Student: What surface does this nanobody cover on its target, the large polyvalent protein-associated domain-containing protein from Bacteroides?

Target: MKKEQIDWQAYRKELLSSLSNERLWSLGCPSGENFHLENIADLEDEIAAIDRGDFDMILEKHEEFPELFDDCLLSDSDFPTTISNNPGEN

Starting nanobody: QVQLVESGGGLVQVGGSLRLSCVVSGSISSKANMGWYRQAPGKRREMVADINGDGDANYAGSVKGRFTISRDNAKKTSYLQMNNVKPEDTGVYYCRLSLSREYWGQGTQVTVSS

Computed backbone of the complex, before any changes:
């Protein structure tokens, strides 16, 4: 999996969704707090890596499971190859 | 593509038992956290149970002692054994798989009747 094929903003949105759930269960159901705290830290590390451009850290971490990114790949809508209804001039 | 398919839902009498299954496509399940969440009409989705890759499990207080989560990595499956069910357990049960990001199944209905 090449880092240029990945929509890092889409992946980041998936991480934020997961993080929101982990934070909710950490606060609302403290009996599972240790799982949620570890998961929160891991998610924050990946989000920070995206924000600083360290995509190699994420790809190395998930080297065994490239399918994690299968629904976060750049699509034809990210490449203006034909007439597009994209209102912005890109 | 990672896909999660729940099964085993249905109608169950108060005090009865039901077993839910969640099959995951792909080998990612062996390293991921797996969990079960539920949503009753007019309520928010709530955590029921989760289990990490090492087999450590957590439970919501409302189900502790009645429900058991387990996993079979060879079958890429998580299970929720629901015992001594109550009317409050009625809802749509969703499988969740997470390895950093999360994936959700489409849900299976559990209805507890008196």
């Amino acid at each position: 999996m090449k880092k240029e094929q990945i929509d890092w903003q889409a992946y980041r949105k998936e991480l934020l969704s997961s993080l929101s759930n982990e934070r909710l269960w950490s606060l609302g159901c403290p009996s599972g707090e240790n799982f949620h705290l570890e998961n929160i830290a891991d998610l924050e590390d990946e989000i920070a890596a995206i924000d600083r451009g360290d995509f190699d850290m994420i790809l190395e971490k998930h080297e065994e499971f490239p399918e994690l990114f299968d629904d976060c790949l750049l699509s034809d809508s990210d490449f203006p190859t034909t007439i597009s209804n994209n209102p912005g001039e890109n | 593509q990672v896909q999660l398919v729940e099964s085993g839902g249905g109608l169950v009498q108060v005090g009865g038992s039901l077993r839910l299954s969640c099959v995951v496509s792909g080998s990612i399940s062996s390293k991921a956290n797996m969990g079960w969440y539920r949503q009753a009409p007019g309520k928010r989705r709530e955590m029921v149970a989760d289990i990490n890759g090492d087999g450590d499990a957590n439970y919501a207080g409302s189900v502790k002692g009645r429900f058991t989560i387990s996993r079979d990595n060879a079958k890429k499956t998580s299970y929720l054994q629901m015992n001594n069910v109550k009317p409050e357990d009625t809802g749509v049960y969703y499988c969740r798989l997470s390895l950093s990001r999360e994936y959700w199944g489409q849900g299976t209905q559990v209805t507890v009747s008196s």

Tutor: A largely helical surface mixing acids, such as E22, E46 and D71, with hydrophobic W25, F35, F65 and L68. All structures and binding effects here are computed predictions, not laboratory measurements. Numbering runs sequentially along each chain. Mutations are always in the binder, and their contact partners in the target.

Student: What comes of S to Y at position 98, L to K at 99 and R to K at 101, all in CDR3?

Tutor: By the model, this variant is more likely to bind, so it becomes the incumbent, the design to beat. Serine only grazes target E22, whereas Y98 rests against E22, N39 and L43. K99 keeps F65 and trades L68 for a hydrogen bond to H62. K101 retains the salt bridge to D71, though not to E14. Fuller packing and the new bond may both help.

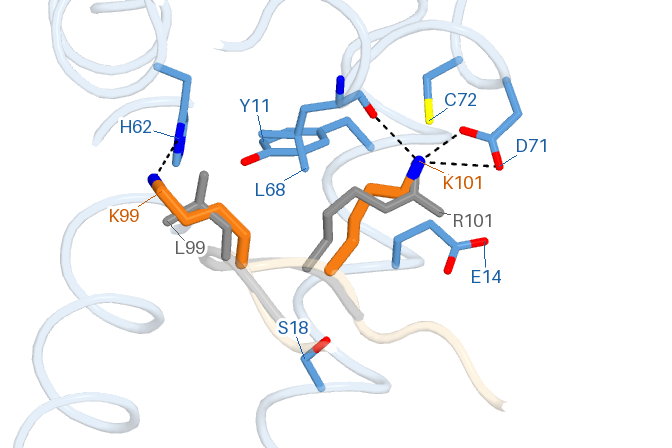
R to K at 101 and L to K at 99 (old side chains gray, new orange), near target H62, L68 and D71 (blue). In every panel, a dashed line is a polar contact in that particular model; only those that persist from model to model count as bonds in the text.

Student: And N to S at position 33 in CDR1, Y to A at 98 and K to L at 99?

Tutor: The model finds binding less likely than for the incumbent. S33 loses the hydrogen bond to target N39, L99 loses that to H62, and alanine replaces none of the tyrosine's packing. Any of these could matter.

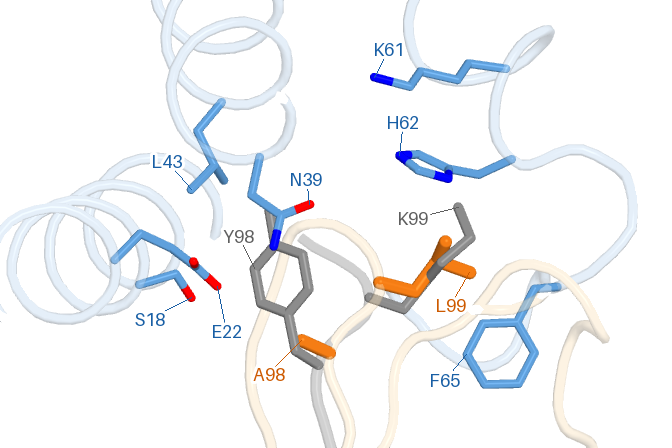
K to L at 99 and Y to A at 98, near target E22, N39 and H62.

Student: What about K to R at position 31 in CDR1, Y to S at 98 and K to I at 101?

Tutor: It is predicted less likely to bind. I101 keeps the packing but cannot bond to target D71 or the L68 backbone. S98 merely brushes E22, and R31 finds no lasting partner.

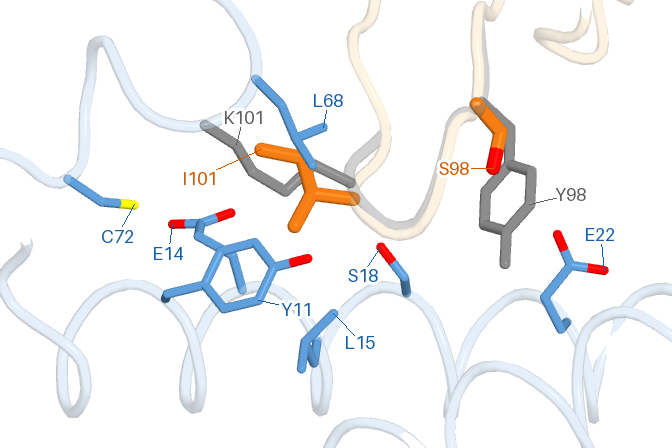
K to I at 101 and Y to S at 98, near target Y11, E22 and L68.

Student: And K to R at position 31 with N to R at 33?

Tutor: Binding is more likely, by the model, and both mutations carry forward. R31 only skims target E64, as lysine does, while R33 keeps F35 but loses the N39 bond. Elsewhere the binder gains contacts with target W25 and F65 and loses others, leaving no clear explanation.

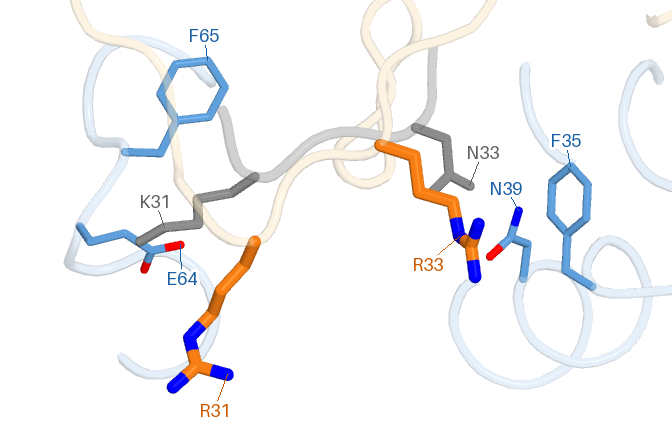
N to R at 33 and K to R at 31, near target F35, N39 and E64.

Student: How about S to T at position 27 in CDR1, with Y to L at 98 and Y to T at 103 in CDR3?

Tutor: The model rates it far less likely to bind and cannot place it reliably. The incumbent's S27 hydrogen-bonds to target E67, and its tyrosines meet N39 and F65. Removing both rings may cost too much packing.

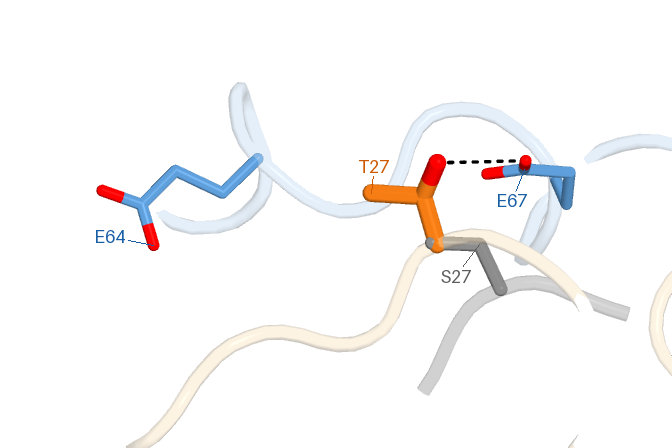
S to T at 27, near target E64 and E67.

Student: And S to E at position 27, Y to N at 59 in CDR2 and L to E at 97 in CDR3?

Tutor: Binding becomes far less likely in the prediction. E27 touches target E67 without the hydrogen bond, and faint contacts from 59 and 97 to target E33 and F65 vanish. This acidic surface plausibly repels the added glutamates.

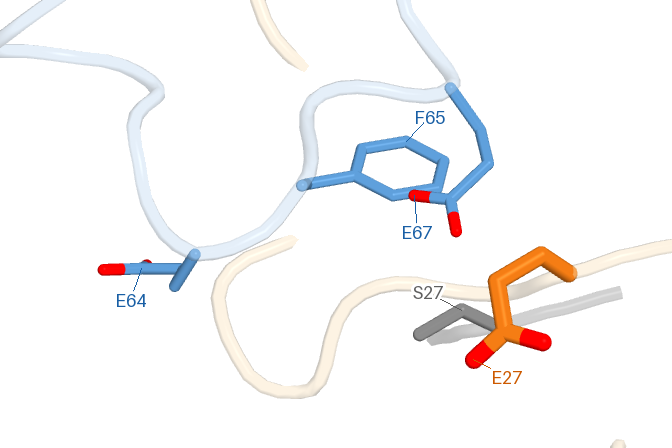
S to E at 27, near target E64, F65 and E67.

Student: What of D to I at position 50 in CDR2, K to Y at 99 and Y to M at 103?

Tutor: Far less likely to bind, says the model. I50 still meets target F35, but uncharged Y99 loses the salt bridge that lysine now makes with E64, and M103 leaves F65, only grazing L68. New bonds elsewhere apparently cannot compensate.

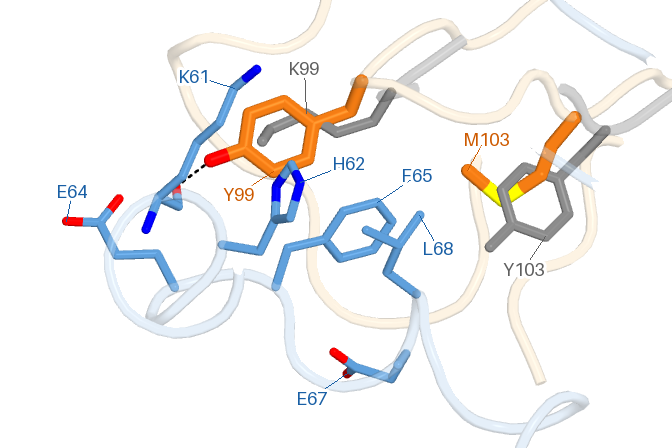
K to Y at 99 and Y to M at 103, near target E64, F65 and L68.

Student: And R to K at position 33, K to T at 99 and S to T at 100?

Tutor: This variant is computed to be far less likely to bind. K33 exchanges target F35 for bonds to E38 and N39, but T99 keeps only F65. T100 bonds to Y11 instead of E46 and H62. CDR3's lost polar contacts probably outweigh the gains.

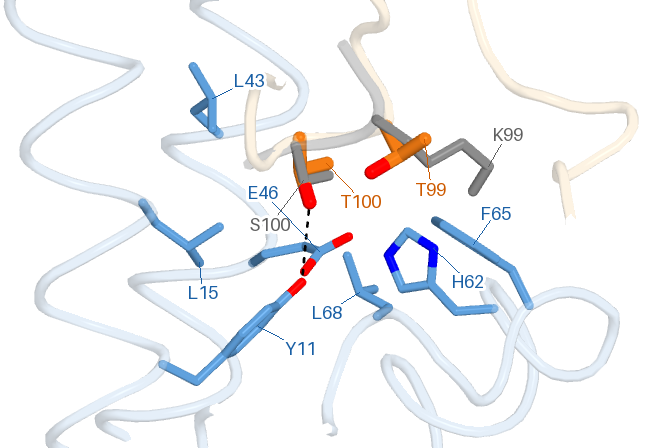
S to T at 100 and K to T at 99, near target Y11, E46 and H62.

Student: What about N to V at position 58 in CDR2, S to T at 100 and K to D at 101?

Tutor: The model makes binding far less likely, with no dependable arrangement to inspect. The incumbent's N58 touches target F35, S100 bonds to E46, and K101 pairs with D71. Aspartate could turn that last attraction into repulsion.

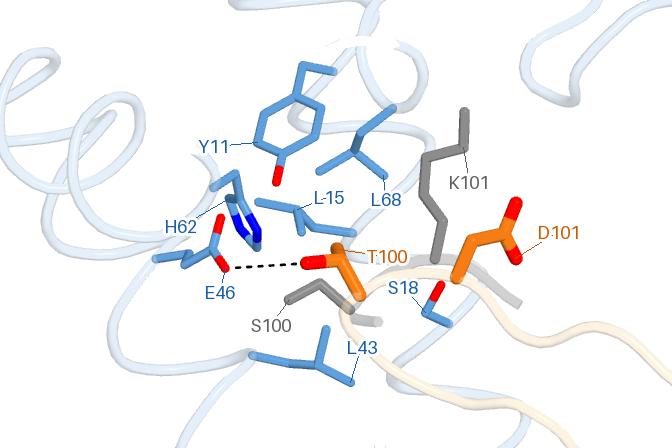
S to T at 100 and K to D at 101, near target Y11, E46 and L68.

Student: And N to H at position 58, K to R at 99 and Y to G at 103?

Tutor: It too is predicted far less likely to bind, and its placement is uncertain. Arginine preserves the charge facing target E64, while glycine removes the ring lying against F65 and may loosen CDR3. Histidine's effect beside F35 is unknown.

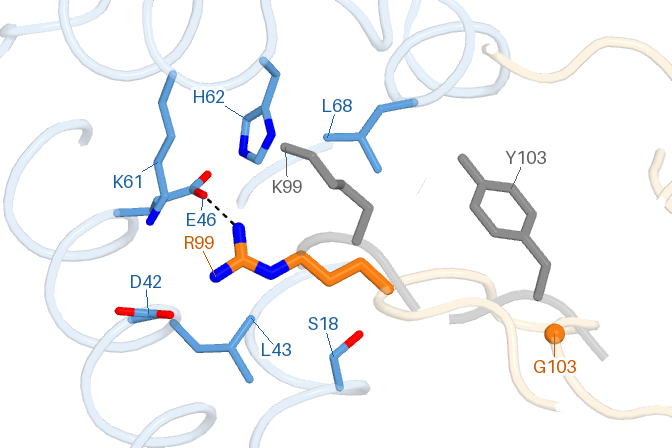
K to R at 99 and Y to G at 103, near target K61, H62 and L68.

Student: How about I to F at position 28 in CDR1, with N to G at 52 and N to A at 58 in CDR2?

Tutor: The model judges this more likely to bind, making it the incumbent. F28 brushes target F65 where isoleucine has no stable contact, position 52 stays unengaged, and A58 keeps F35. These contacts explain little. The benefit may be indirect, since binder S27 and R31 gain packing against target F65 and E64, respectively.

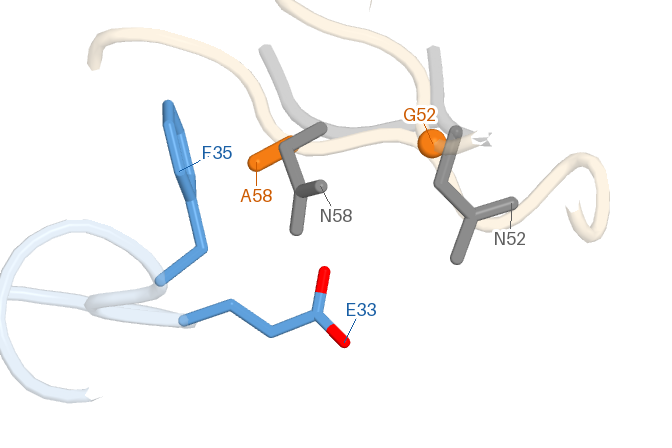
N to A at 58 and N to G at 52, near target E33 and F35.

Student: And D to N at positions 50 and 56, both in CDR2?

Tutor: Binding is less likely, by the model. Position 50 still touches target F35 and 56 still has no steady partner, so the cause is unclear, although binder R45 loses its backbone bond to target W25.

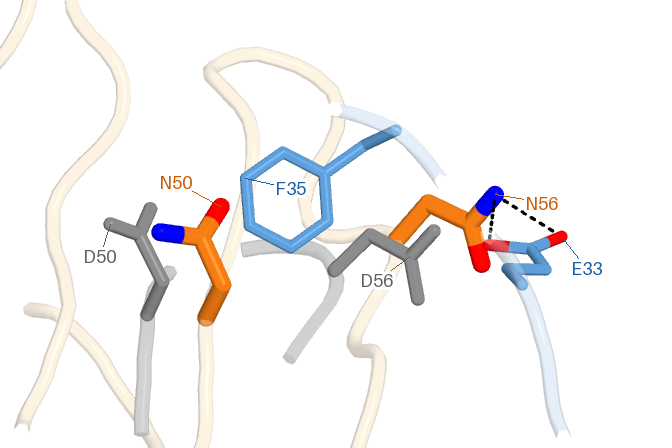
D to N at 50 and 56, near target E33 and F35.

Student: What of S to M at position 29 in CDR1 and S to F at 100?

Tutor: That comes out less likely to bind in the model. F100 packs broadly, including against target L15 and L43, but forfeits serine's hydrogen bonds to E46 and H62. M29 loses the bond to E64. Extra packing seems a poor substitute for these hydroxyls.

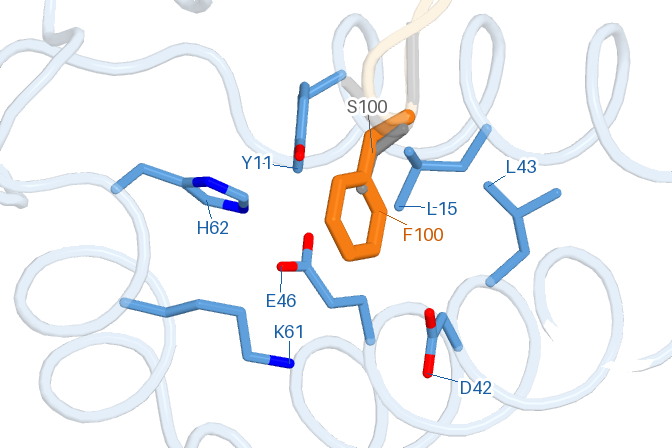
S to F at 100, near target L15, L43, E46 and H62.

Student: And S to D at position 29 with S to N at 100?

Tutor: The pair is predicted less likely to bind. N100 bonds to target D42 and E46 but only touches H62. D29 loses E64, perhaps through repulsion. Polarity alone appears insufficient.

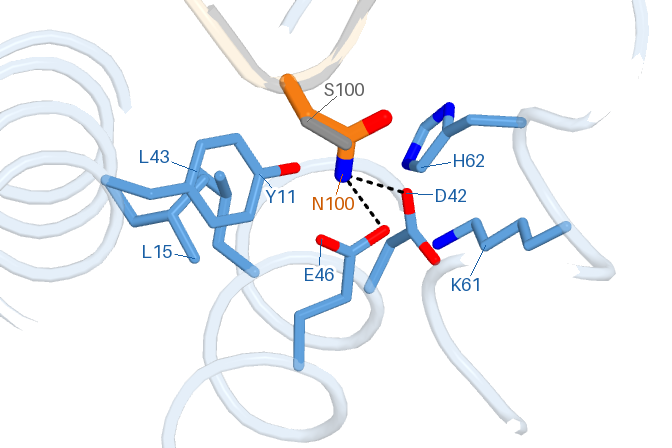
S to N at 100, near target D42, E46 and H62.

Student: What about R to G at position 31 and Y to F at 98?

Tutor: By the model, binding is less likely. F98 adds target E22 and L43 to its N39 contact, but glycine loses the salt bridge to E64, as does binder K99. That suggests charge pairing there matters.

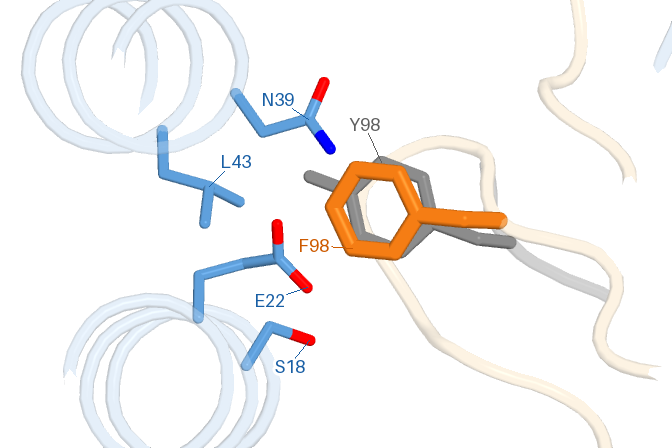
Y to F at 98, near target E22, N39 and L43.

Student: And Y to H at position 98 with Y to W at 103?

Tutor: The model considers it less likely to bind. H98 keeps target N39 and adds a hydrogen bond to S18, while W103 keeps L68 but loses F65. The larger ring may fit that patch less well.

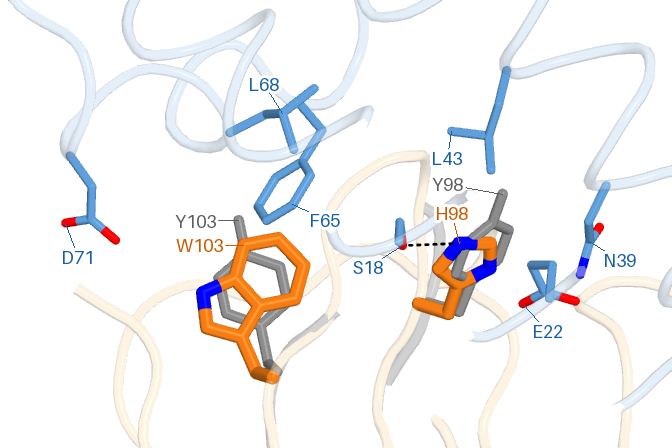
Y to H at 98 and Y to W at 103, near target S18, F65 and L68.

Student: How about S to H at position 27, S to L at 100 and E to Q at 102?

Tutor: Less likely to bind, according to the prediction. Q102 removes a like charge near target E22 and gains a bond to S17. However, H27 stops bonding to E67, and L100 replaces the E46 and H62 bonds with packing, possibly masking any benefit.

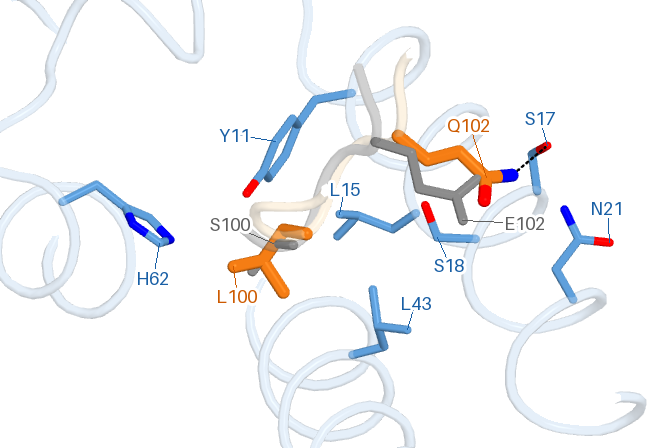
S to L at 100 and E to Q at 102, near target S17, N21 and H62.

Student: And S to N at position 29, Y to F at 98 and K to L at 99?

Tutor: Modelled binding is far less likely. F98 gains target L43, but N29 and L99 keep only F65. Both lose E64, as does binder R31, which may explain the large drop.

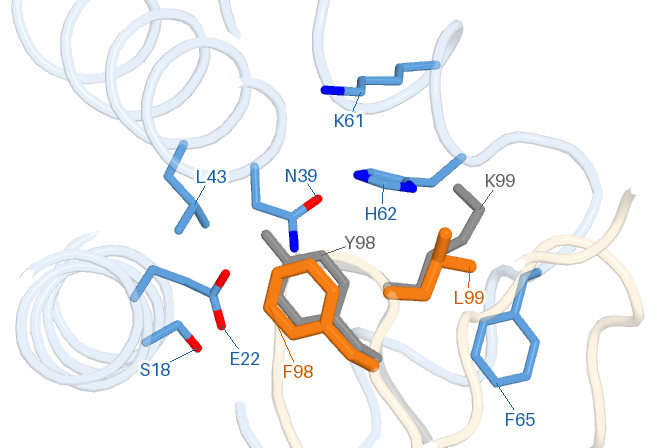
K to L at 99 and Y to F at 98, near target L43, H62 and F65.

Student: What of R to T at position 33, D to L at 50 and, in CDR3, R to W at 96?

Tutor: It is far less likely to bind, by the model, which finds no trustworthy placement. The incumbent's R33 and D50 touch target F35, while R96 lies against W25 and pairs with E22. Tryptophan cannot form that salt bridge, a plausible contributor.

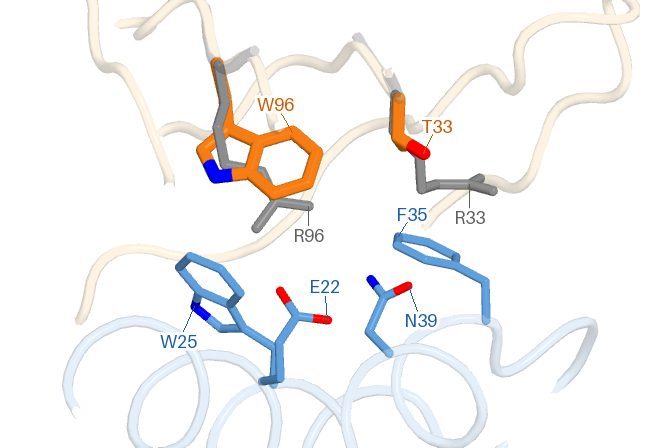
R to T at 33 and R to W at 96, overlaid on the incumbent's pose near target E22, W25 and F35.

Student: Which design is best overall?

Tutor: The incumbent carrying F28, R31, R33, G52, A58, Y98, K99 and K101. The model finds it far more likely to bind than the start and is confident of its interface.

Its sequence: QVQLVESGGGLVQVGGSLRLSCVVSGSFSSRARMGWYRQAPGKRREMVADIGGDGDAAYAGSVKGRFTISRDNAKKTSYLQMNNVKPEDTGVYYCRLYKSKEYWGQGTQVTVSS

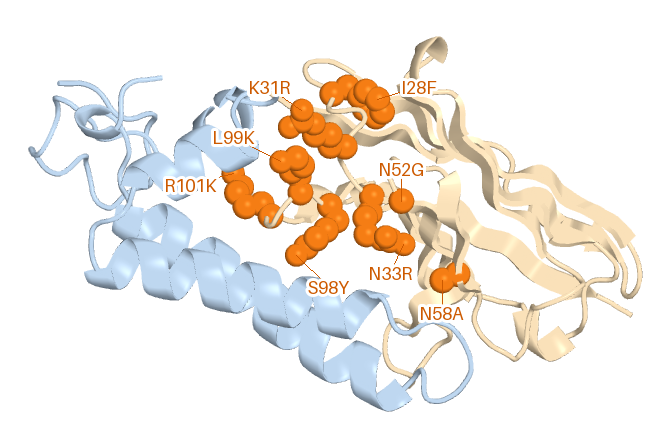
The final complex, with the target pale blue, the binder pale orange and side chains differing from the start as orange spheres.

Student: So what does this target want?

Tutor: Mutations come in groups, so individual roles are inferred, but the predictions favor an interface led by CDR3. They favor positive side chains at binder positions 96, 99 and 101, facing target E22, E64 and D71, and a small serine at 100 bonding to E46 and H62. Tyrosine suits 98, against target N39, and 103, against F65 and L68.

In CDR1, they favor serines at 27 and 29 and arginine at 31, engaging target E67 and E64. Binder positions 33, 50 and 58 cover target F35, while the framework's aromatic Y37 and W104 meet target W25.

They disfavor adding acids near this acidic surface, removing those positive charges, stripping the CDR3 tyrosine rings, and trading serine's hydrogen bonds for bulk.